# Side-chain swaps in a nanobody against a CRM domain-containing protein

Target, a CRM domain-containing protein: MLTGKQKRFLRAEAHHLTPIFQVGKGGVNENMITQIKEALEVRELIKVAILQNNNDDKHQVAEDLAAGAGAELVQLIGHTVVLYKESRENKTIKLP

Starting nanobody, numbered sequentially along its chain: EVQLVESGGGLVQAGGSLRLSCVASGITLSKSLNAWYRQPPGNERDWVATIFLRGARLADSVKGRFTVSRDNAKNTLYLQMNSLEPEDTATYYCWDAKKDIWGQGTLVTVSS

The predicted pose of the binder on its target:
């Protein structure tokens, strides 16, 4: 859905964001996905931290978050996930 | 004008408690999501807690010790901090996601 140019733009916009959320030992669950959807509706572009714990594959966590929230996975760098979803009521980001 | 003002910081002994407040004006906190962050001296700003429409999430480092809440009638976000440790020493900031606005911070110092 996003073009390469659009992803590059979003990665630049996300560079200075602070994570609003941590995924810990419990992994991804339905309540977390609901909260991620809320955050994306408010802020379209969010950063989520994946805590280093022994049992989670960070790539699987990132994919589960994106799929569950109906969001684009913009970036996974280190243990930080950047998600994008166009807001229905708070459209702010203008994609190139 | 949109503004967030934190208060309630101070000096406290390890094991003690503090309650931080963040009063909002010019925005309605209940129509957004809100978070607490902290910046320890000489370090980057760290996420502490976020309050959503349903429920809240806290950083693993503060789970069981901190609670976040919001009083919609007073348009005020709270952070209750119990069992404080020296590692909790930081300037604490509140953040409103919808307007992407930060308060000016309140200093918490936890001594041994």
């Amino acid at each position: 859905m996003l073009t390469g140019k659009q992803k590059r733009f979003l990665r630049a916009e996300a560079h200075h964001l602070t994570p609003i959320f941590q995924v810990g030992k419990g992994g991804v669950n339905e309540n977390m996905i609901t909260q991620i959807k809320e955050a994306l509706e408010v802020r379209e572009l969010i950063k989520v931290a994946i805590l280093q714990n022994n049992n989670d594959d960070k790539h699987q966590v990132a994919e589960d978050l994106a799929a569950g929230a109906g969001a684009e996975l913009v970036q996974l760098i280190g243990h930080t996930v950047v998600l994008y979803k166009e807001s229905r009521e708070n459209k702010t980001i203008k994609l190139p | 004008e949109v503004q967030l003002v934190e208060s309630g910081g101070g000096l406290v002994q390890a094991g003690g408690s503090l309650r931080l407040s963040c009063v909002a004006s010019g925005i309605t906190l209940s129509k957004s999501l809100n978070a607490w962050y902290r910046q320890p001296p000489g370090n980057e700003r760290d996420w502490v807690a976020t309050i959503f429409l349903r429920g809240a999430r806290l950083a693993d480092s503060v789970k069981g010790r901190f609670t976040v809440s919001r009083d919609n009638a007073k348009n005020t976000l709270y952070l209750q901090m119990n069992s404080l440790e020296p590692e909790d020493t930081a300037t604490y900031y509140c953040w409103d996601a919808k307007k992407d606005i930060w308060g000016q911070g309140t200093l918490v110092t936890v001594s041994s």

All structures and effects on binding described here came from computation, and none was measured in an experiment.

## CDR2 and the target helix bearing Gln35 and Glu38

Trial 1 combined Leu53Asp and Gly55Trp in the binder's CDR2, and the modelled interface deteriorated sharply. The backbone of Leu53 had formed a hydrogen bond with target Glu38, while Gly55 had only grazed target Gln35. The variant could not be placed reliably on the target. An acidic side chain near Glu38 and a bulky ring in place of glycine were both plausible liabilities, but their effects could not be separated here.

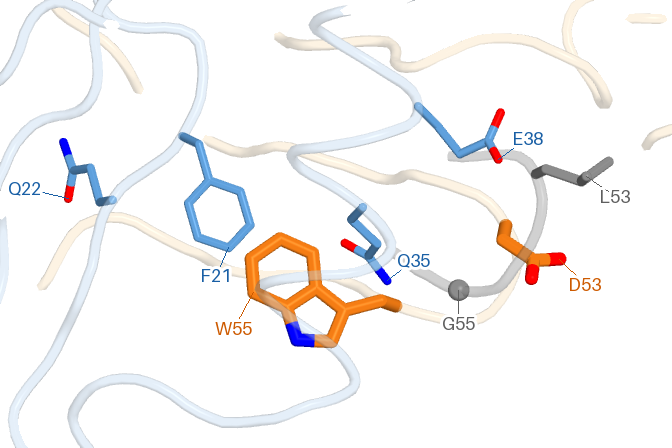
Leu53Asp and Gly55Trp are shown with old side chains in gray, new ones in orange, and target Phe21, Gln22, Gln35 and Glu38 in blue. Each close-up shows one of several predicted models, with close polar atoms joined by dashes; the description keeps to bonds found in a majority of the models.

Trial 2 made the single swap Gly55Asn, which left the nanobody far less likely to bind, by the model. Glycine's glancing contact with target Gln35 offered little to lose, yet no dependable binding orientation emerged with asparagine. The value of glycine may therefore have lain in its small size or backbone freedom.

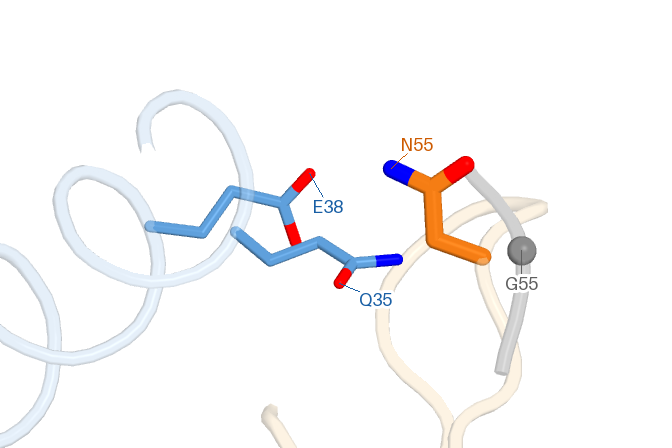
Gly55Asn is overlaid on the earlier design's pose, beside target Gln35 and Glu38.

Gly55His, in trial 3, was predicted to be very harmful. Once more the position of the nanobody became uncertain, so no new contacts could be assigned. Together with the asparagine result, this suggested that the loop beside target Gln35 had little room for a side chain at position 55, or needed a conformation best suited to glycine.

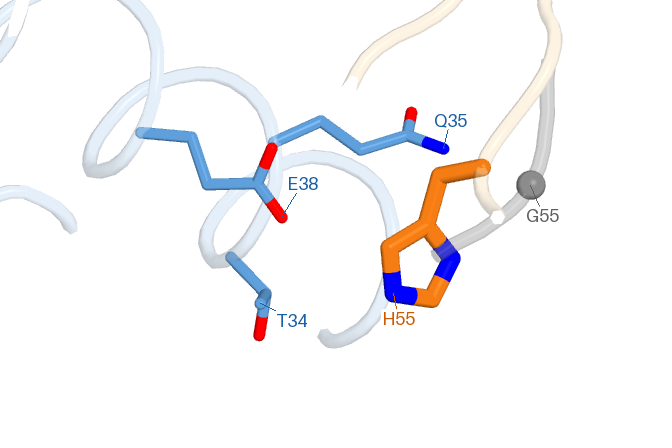
Gly55His is overlaid on the earlier design's pose, with target Thr34, Gln35 and Glu38.

With Arg54Tyr in trial 4, the modelled interface deteriorated greatly. Binder Arg54 had hydrogen-bonded to target Gln35 through its backbone, whereas the variant had no well-defined placement. Tyrosine offers the same backbone groups, so the cause may have been its rigid ring or the loss of positive charge near target Glu38. The starting sequence remained the working design.

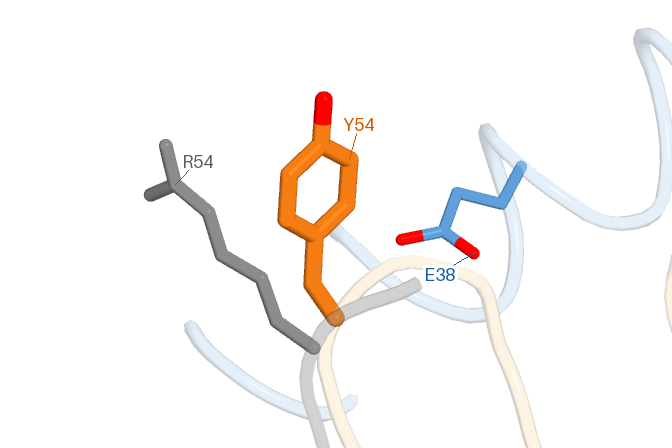
Arg54Tyr is overlaid on the earlier design's pose, next to target Glu38.

Trial 5 introduced Arg57Ile, and by the model the nanobody became far more likely to bind. Arg57 had rested against target Phe21 and Met32 and hydrogen-bonded to Gln35. Isoleucine gave up that bond but lay against the same residues, and the nanobody shifted on the target. Binder Leu33 now met target Ile20, binder Trp95 reached target Thr18, and binder Asp60 hydrogen-bonded to the backbone of target Lys25. A compact hydrophobic side chain probably suited the nonpolar Phe21 and Met32 patch better than a long charged one, although the repositioning may also have contributed. The swap entered the working design.

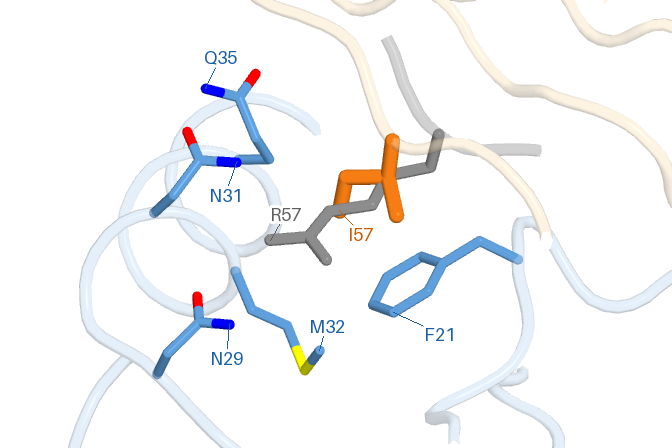
Arg57Ile is shown with target Phe21, Asn29, Asn31, Met32 and Gln35.

In trial 6, Phe52Val was predicted to be strongly harmful. The ring of binder Phe52 had lain against target Phe21, Gln35 and Ala39, spanning a loop and the helix, whereas valine contacted only Glu38. Binder Trp95 and Trp102 also lost contact with target Thr18, and binder Lys98 with target Val42. Gains elsewhere, including a salt bridge from binder Asp100 to target Arg43, did not compensate. Valine was apparently too small to fill the space left by the ring.

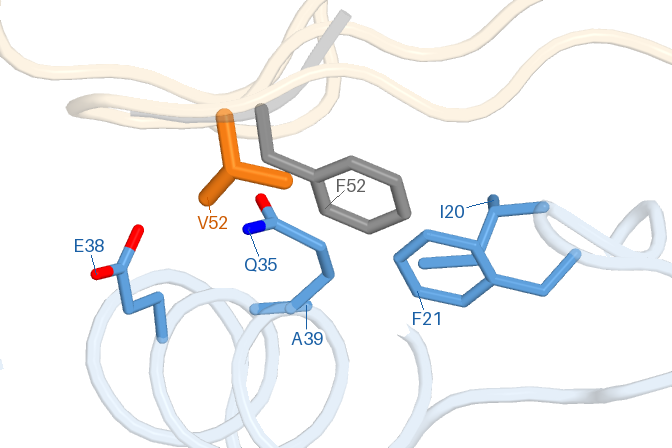
Phe52Val is shown among target Ile20, Phe21, Gln35, Glu38 and Ala39.

Arg54Ser followed in trial 7, and the modelled interface improved. In the shifted pose, binder Arg54 had formed a salt bridge with target Glu38. Serine instead hydrogen-bonded to Glu38 through both its backbone and its hydroxyl. A short donor may have held the carboxylate close to the loop more effectively than a flexible arginine, even without a complementary charge. Ser54 was carried forward with Ile57.

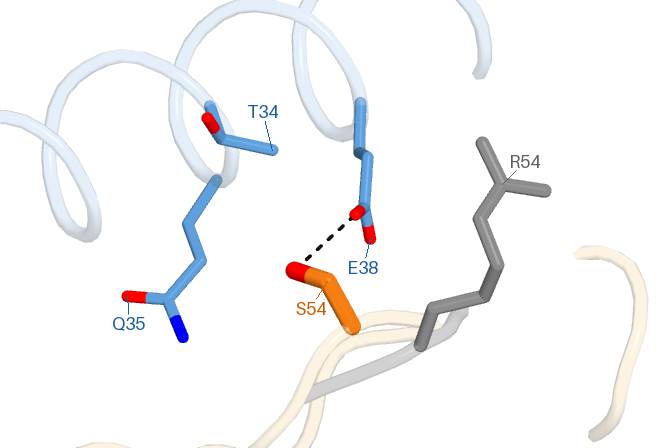
Arg54Ser is shown beside target Thr34, Gln35 and Glu38.

Trial 8 tested Ala56Thr, which was predicted to be harmless but brought no clear gain. Alanine and threonine alike only brushed target Gln35, so the added hydroxyl and methyl groups seemed to find no useful partner. The working design kept Ala56.

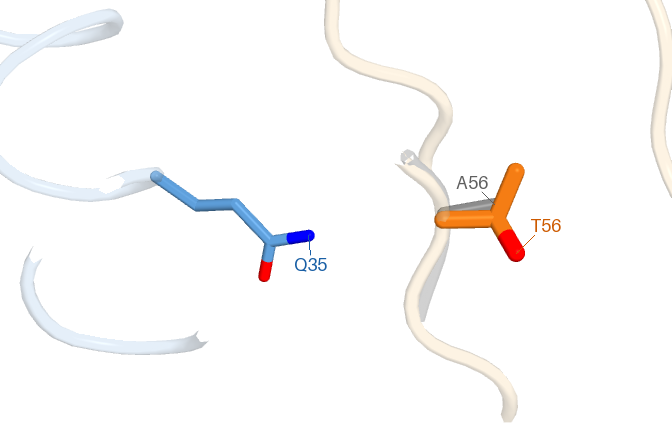
Ala56Thr is shown with target Gln35.

## CDR3 and CDR1 around target Ile20, Val42 and Arg43

In trial 9, Lys99Glu in CDR3 left the modelled interface essentially unchanged. Neither side chain made a lasting contact with the target, which probably explained why even a charge reversal mattered so little. The swap was not retained.

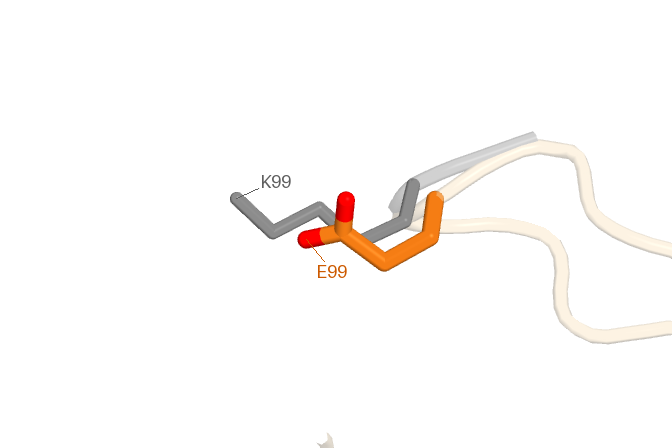
Lys99Glu is shown with no target residue near enough to be drawn.

Trial 10 placed Leu33Met in CDR1, and the variant was about as likely to bind as the working design, by the model. Leucine had touched target Ile20, Ala39 and Val42, and methionine kept Ala39 and Val42 but not Ile20. Nearby, binder Phe52 gained contact with target Ala39, and binder Leu53 with target Glu38 and Val42. This nonpolar patch appeared to accept either hydrophobic side chain, and Leu33 stayed in place.

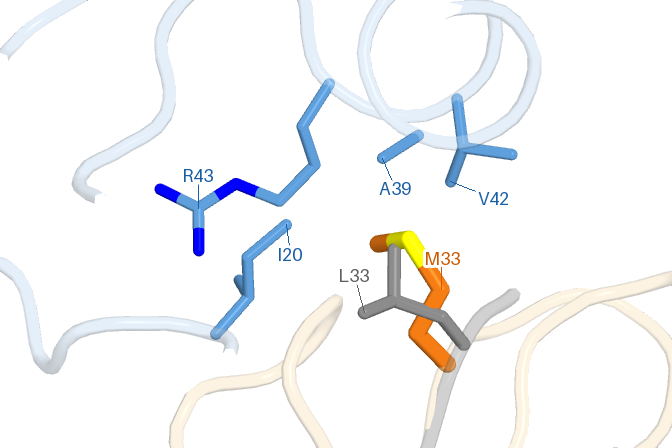
Leu33Met is shown with target Ile20, Ala39, Val42 and Arg43.

Trp95Tyr, the CDR3 swap of trial 11, was predicted to be harmful. Tryptophan had covered target Thr18 and Ile20, whereas tyrosine kept Thr18, lost Ile20 and formed a hydrogen bond with target Arg43. Binder Leu33 also parted from target Val42, although framework residue Trp47 gained a hydrogen bond to the backbone of target Ile20. The new polar contacts seemed insufficient to replace the broad nonpolar face of the indole ring.

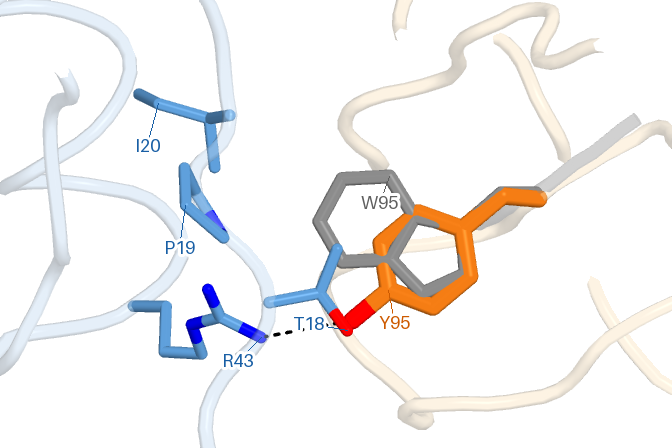
Trp95Tyr is shown against target Thr18, Pro19, Ile20 and Arg43.

## CDR2 and CDR1 along the target helix

Trial 12 made the swap Ser54Lys, and the modelled interface deteriorated severely. Serine's hydrogen bonds to target Glu38 disappeared, and the lysine backbone bonded to target Gln35 instead, with no salt bridge to Glu38. Contacts from binder Leu33 to target Ile20 and from binder Trp95 to target Thr18 were also lost. As with arginine, a long basic side chain seemed a poorer match for Glu38 than a closely placed hydroxyl.

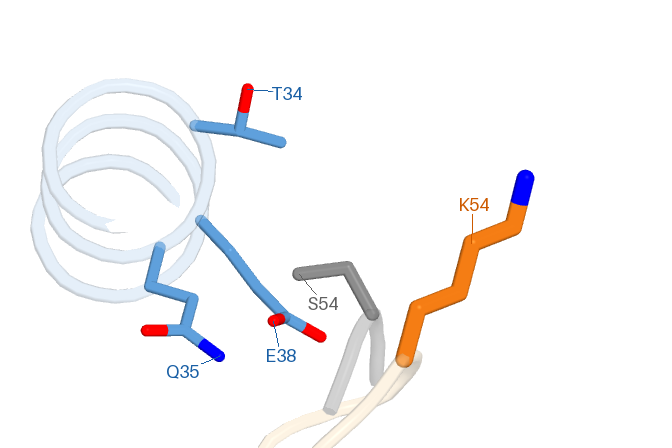
Ser54Lys is shown near target Thr34, Gln35 and Glu38.

Trial 13 paired Leu33Ile with Leu53Pro, giving a nanobody that was more likely to bind, by the model. Ile33 retained the contacts with target Ala39 and Val42 but let go of Ile20. Proline, which lacks a backbone NH, sat against target Glu38 where Leu53 had made a backbone hydrogen bond. Binder Asp100 also settled against target Arg43. Proline may have stiffened CDR2 in a useful shape, or isoleucine may have fitted the helix better, but neither swap was tested alone. Both joined the working design.

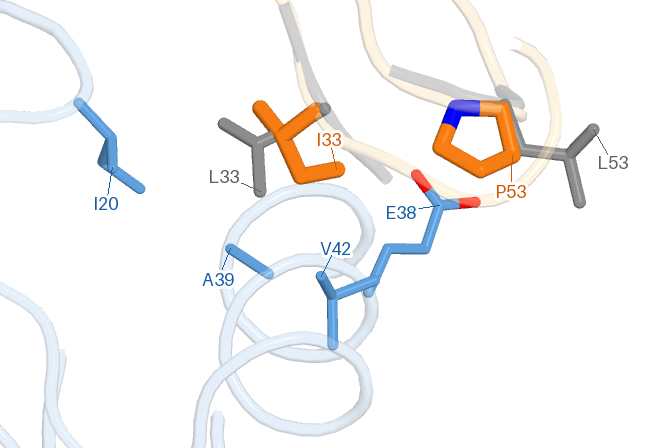
Leu33Ile and Leu53Pro are shown with target Ile20, Glu38, Ala39 and Val42.

After Ser54Gly in trial 14, the nanobody was less likely to bind, by the model. Glycine preserved the backbone hydrogen bond to target Glu38 but had no hydroxyl to supply the side-chain bond. Farther away, binder Asp100 lost its packing and salt bridge with target Arg43. New contacts from binder Ala56 to target Asn31 and from binder Ile57 to target Met32 did not make up the difference. The result suggested that serine contributed through its hydroxyl as well as its small size, although greater loop flexibility could also have played a part.

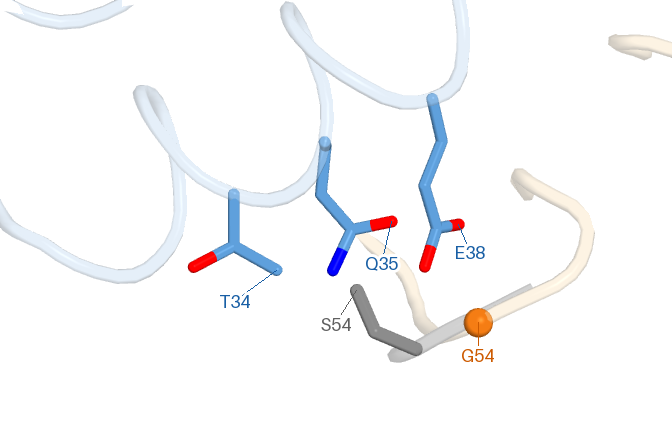
Ser54Gly is shown alongside target Thr34, Gln35 and Glu38.

## Binder residues around the target's Thr18 to Phe21 loop and adjoining helix

Trial 15 examined Trp95Ser, which was predicted to be highly harmful. Unlike tryptophan, serine did not reach target Thr18 or Ile20 and made no persistent target contact. Further along CDR3, Lys98 separated from target Val42, and Asp100 lost both its packing and its salt bridge with target Arg43. Since tyrosine had cost less in an earlier working design, a large aromatic ring here probably covered the target loop and helped to position the rest of CDR3.

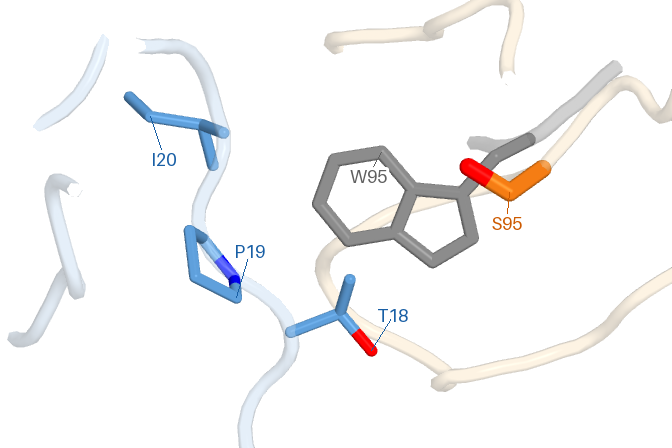
Trp95Ser is shown with target Thr18, Pro19 and Ile20.

Phe52Leu and Ser54Arg were made together in trial 16, and the modelled interface deteriorated steeply. Leu52 contacted Gln35, Glu38 and Ala39 on the target helix but no longer reached Phe21 in the loop. Arg54 kept the backbone bond to target Glu38 and lay against it, without replacing serine's side-chain bond. Binder Tyr37, Asp60 and Lys98 also lost their contacts with target Thr18, Lys25 and Val42, respectively. Earlier trials made either swap a plausible cause, and their shares remained unresolved. Neither was kept.

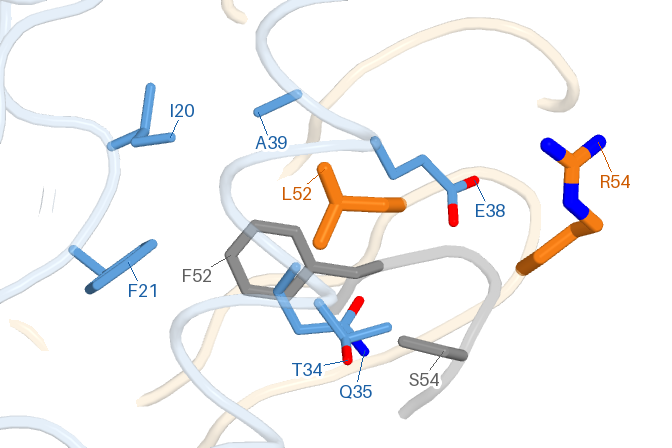
Phe52Leu and Ser54Arg are shown with target Ile20, Phe21, Thr34, Gln35, Glu38 and Ala39.

## The interface as a whole

The best design overall came from trial 13 and carried Leu33Ile, Leu53Pro, Arg54Ser and Arg57Ile. By the model, it was far more likely to bind than the starting nanobody.

Final sequence: EVQLVESGGGLVQAGGSLRLSCVASGITLSKSINAWYRQPPGNERDWVATIFPSGAILADSVKGRFTVSRDNAKNTLYLQMNSLEPEDTATYYCWDAKKDIWGQGTLVTVSS

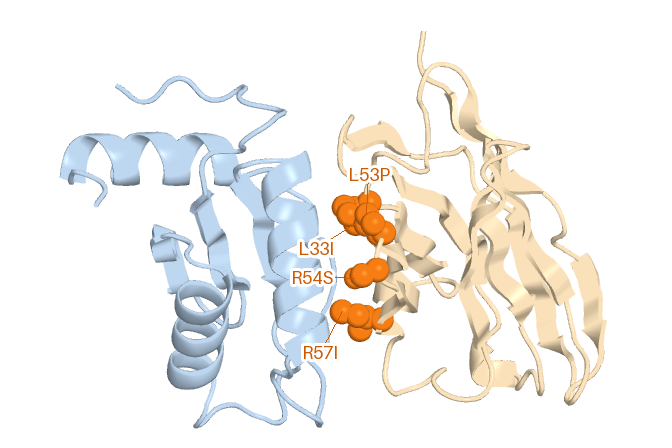
The whole final complex is shown with the target in pale blue, the binder in pale orange and the side chains that differ from the start as orange spheres.

The predictions favored hydrophobic cover across the target's loop and neighboring helix. On the binder, this meant phenylalanine at 52 and isoleucine at 57 against target Phe21 and Gln35, and tryptophan at 95 over target Thr18 and Ile20. Binder position 33 accepted a medium-sized nonpolar side chain facing target Ala39 and Val42, and Pro53 was favored when introduced with Ile33. At target Glu38, the preferred partner was serine at 54, bonding through backbone and hydroxyl.

The modelled interface also included contacts whose importance was never tested by a swap. Binder Tyr37, Thr50 and Asp60 hydrogen-bonded to the target's loop backbone, binder Trp47 lay against target Phe21 and Gln22, and binder Asp100 paired with target Arg43. The swaps tried at the peripheral binder positions 56 and 99 made little difference.

The predictions argued against replacing binder Gly55, shrinking the aromatic side chains at 52 or 95, or putting a long, bulky residue or glycine at 54. Where a choice arose, they generally favored close nonpolar packing and a short, well-placed hydrogen-bond donor over long charged side chains.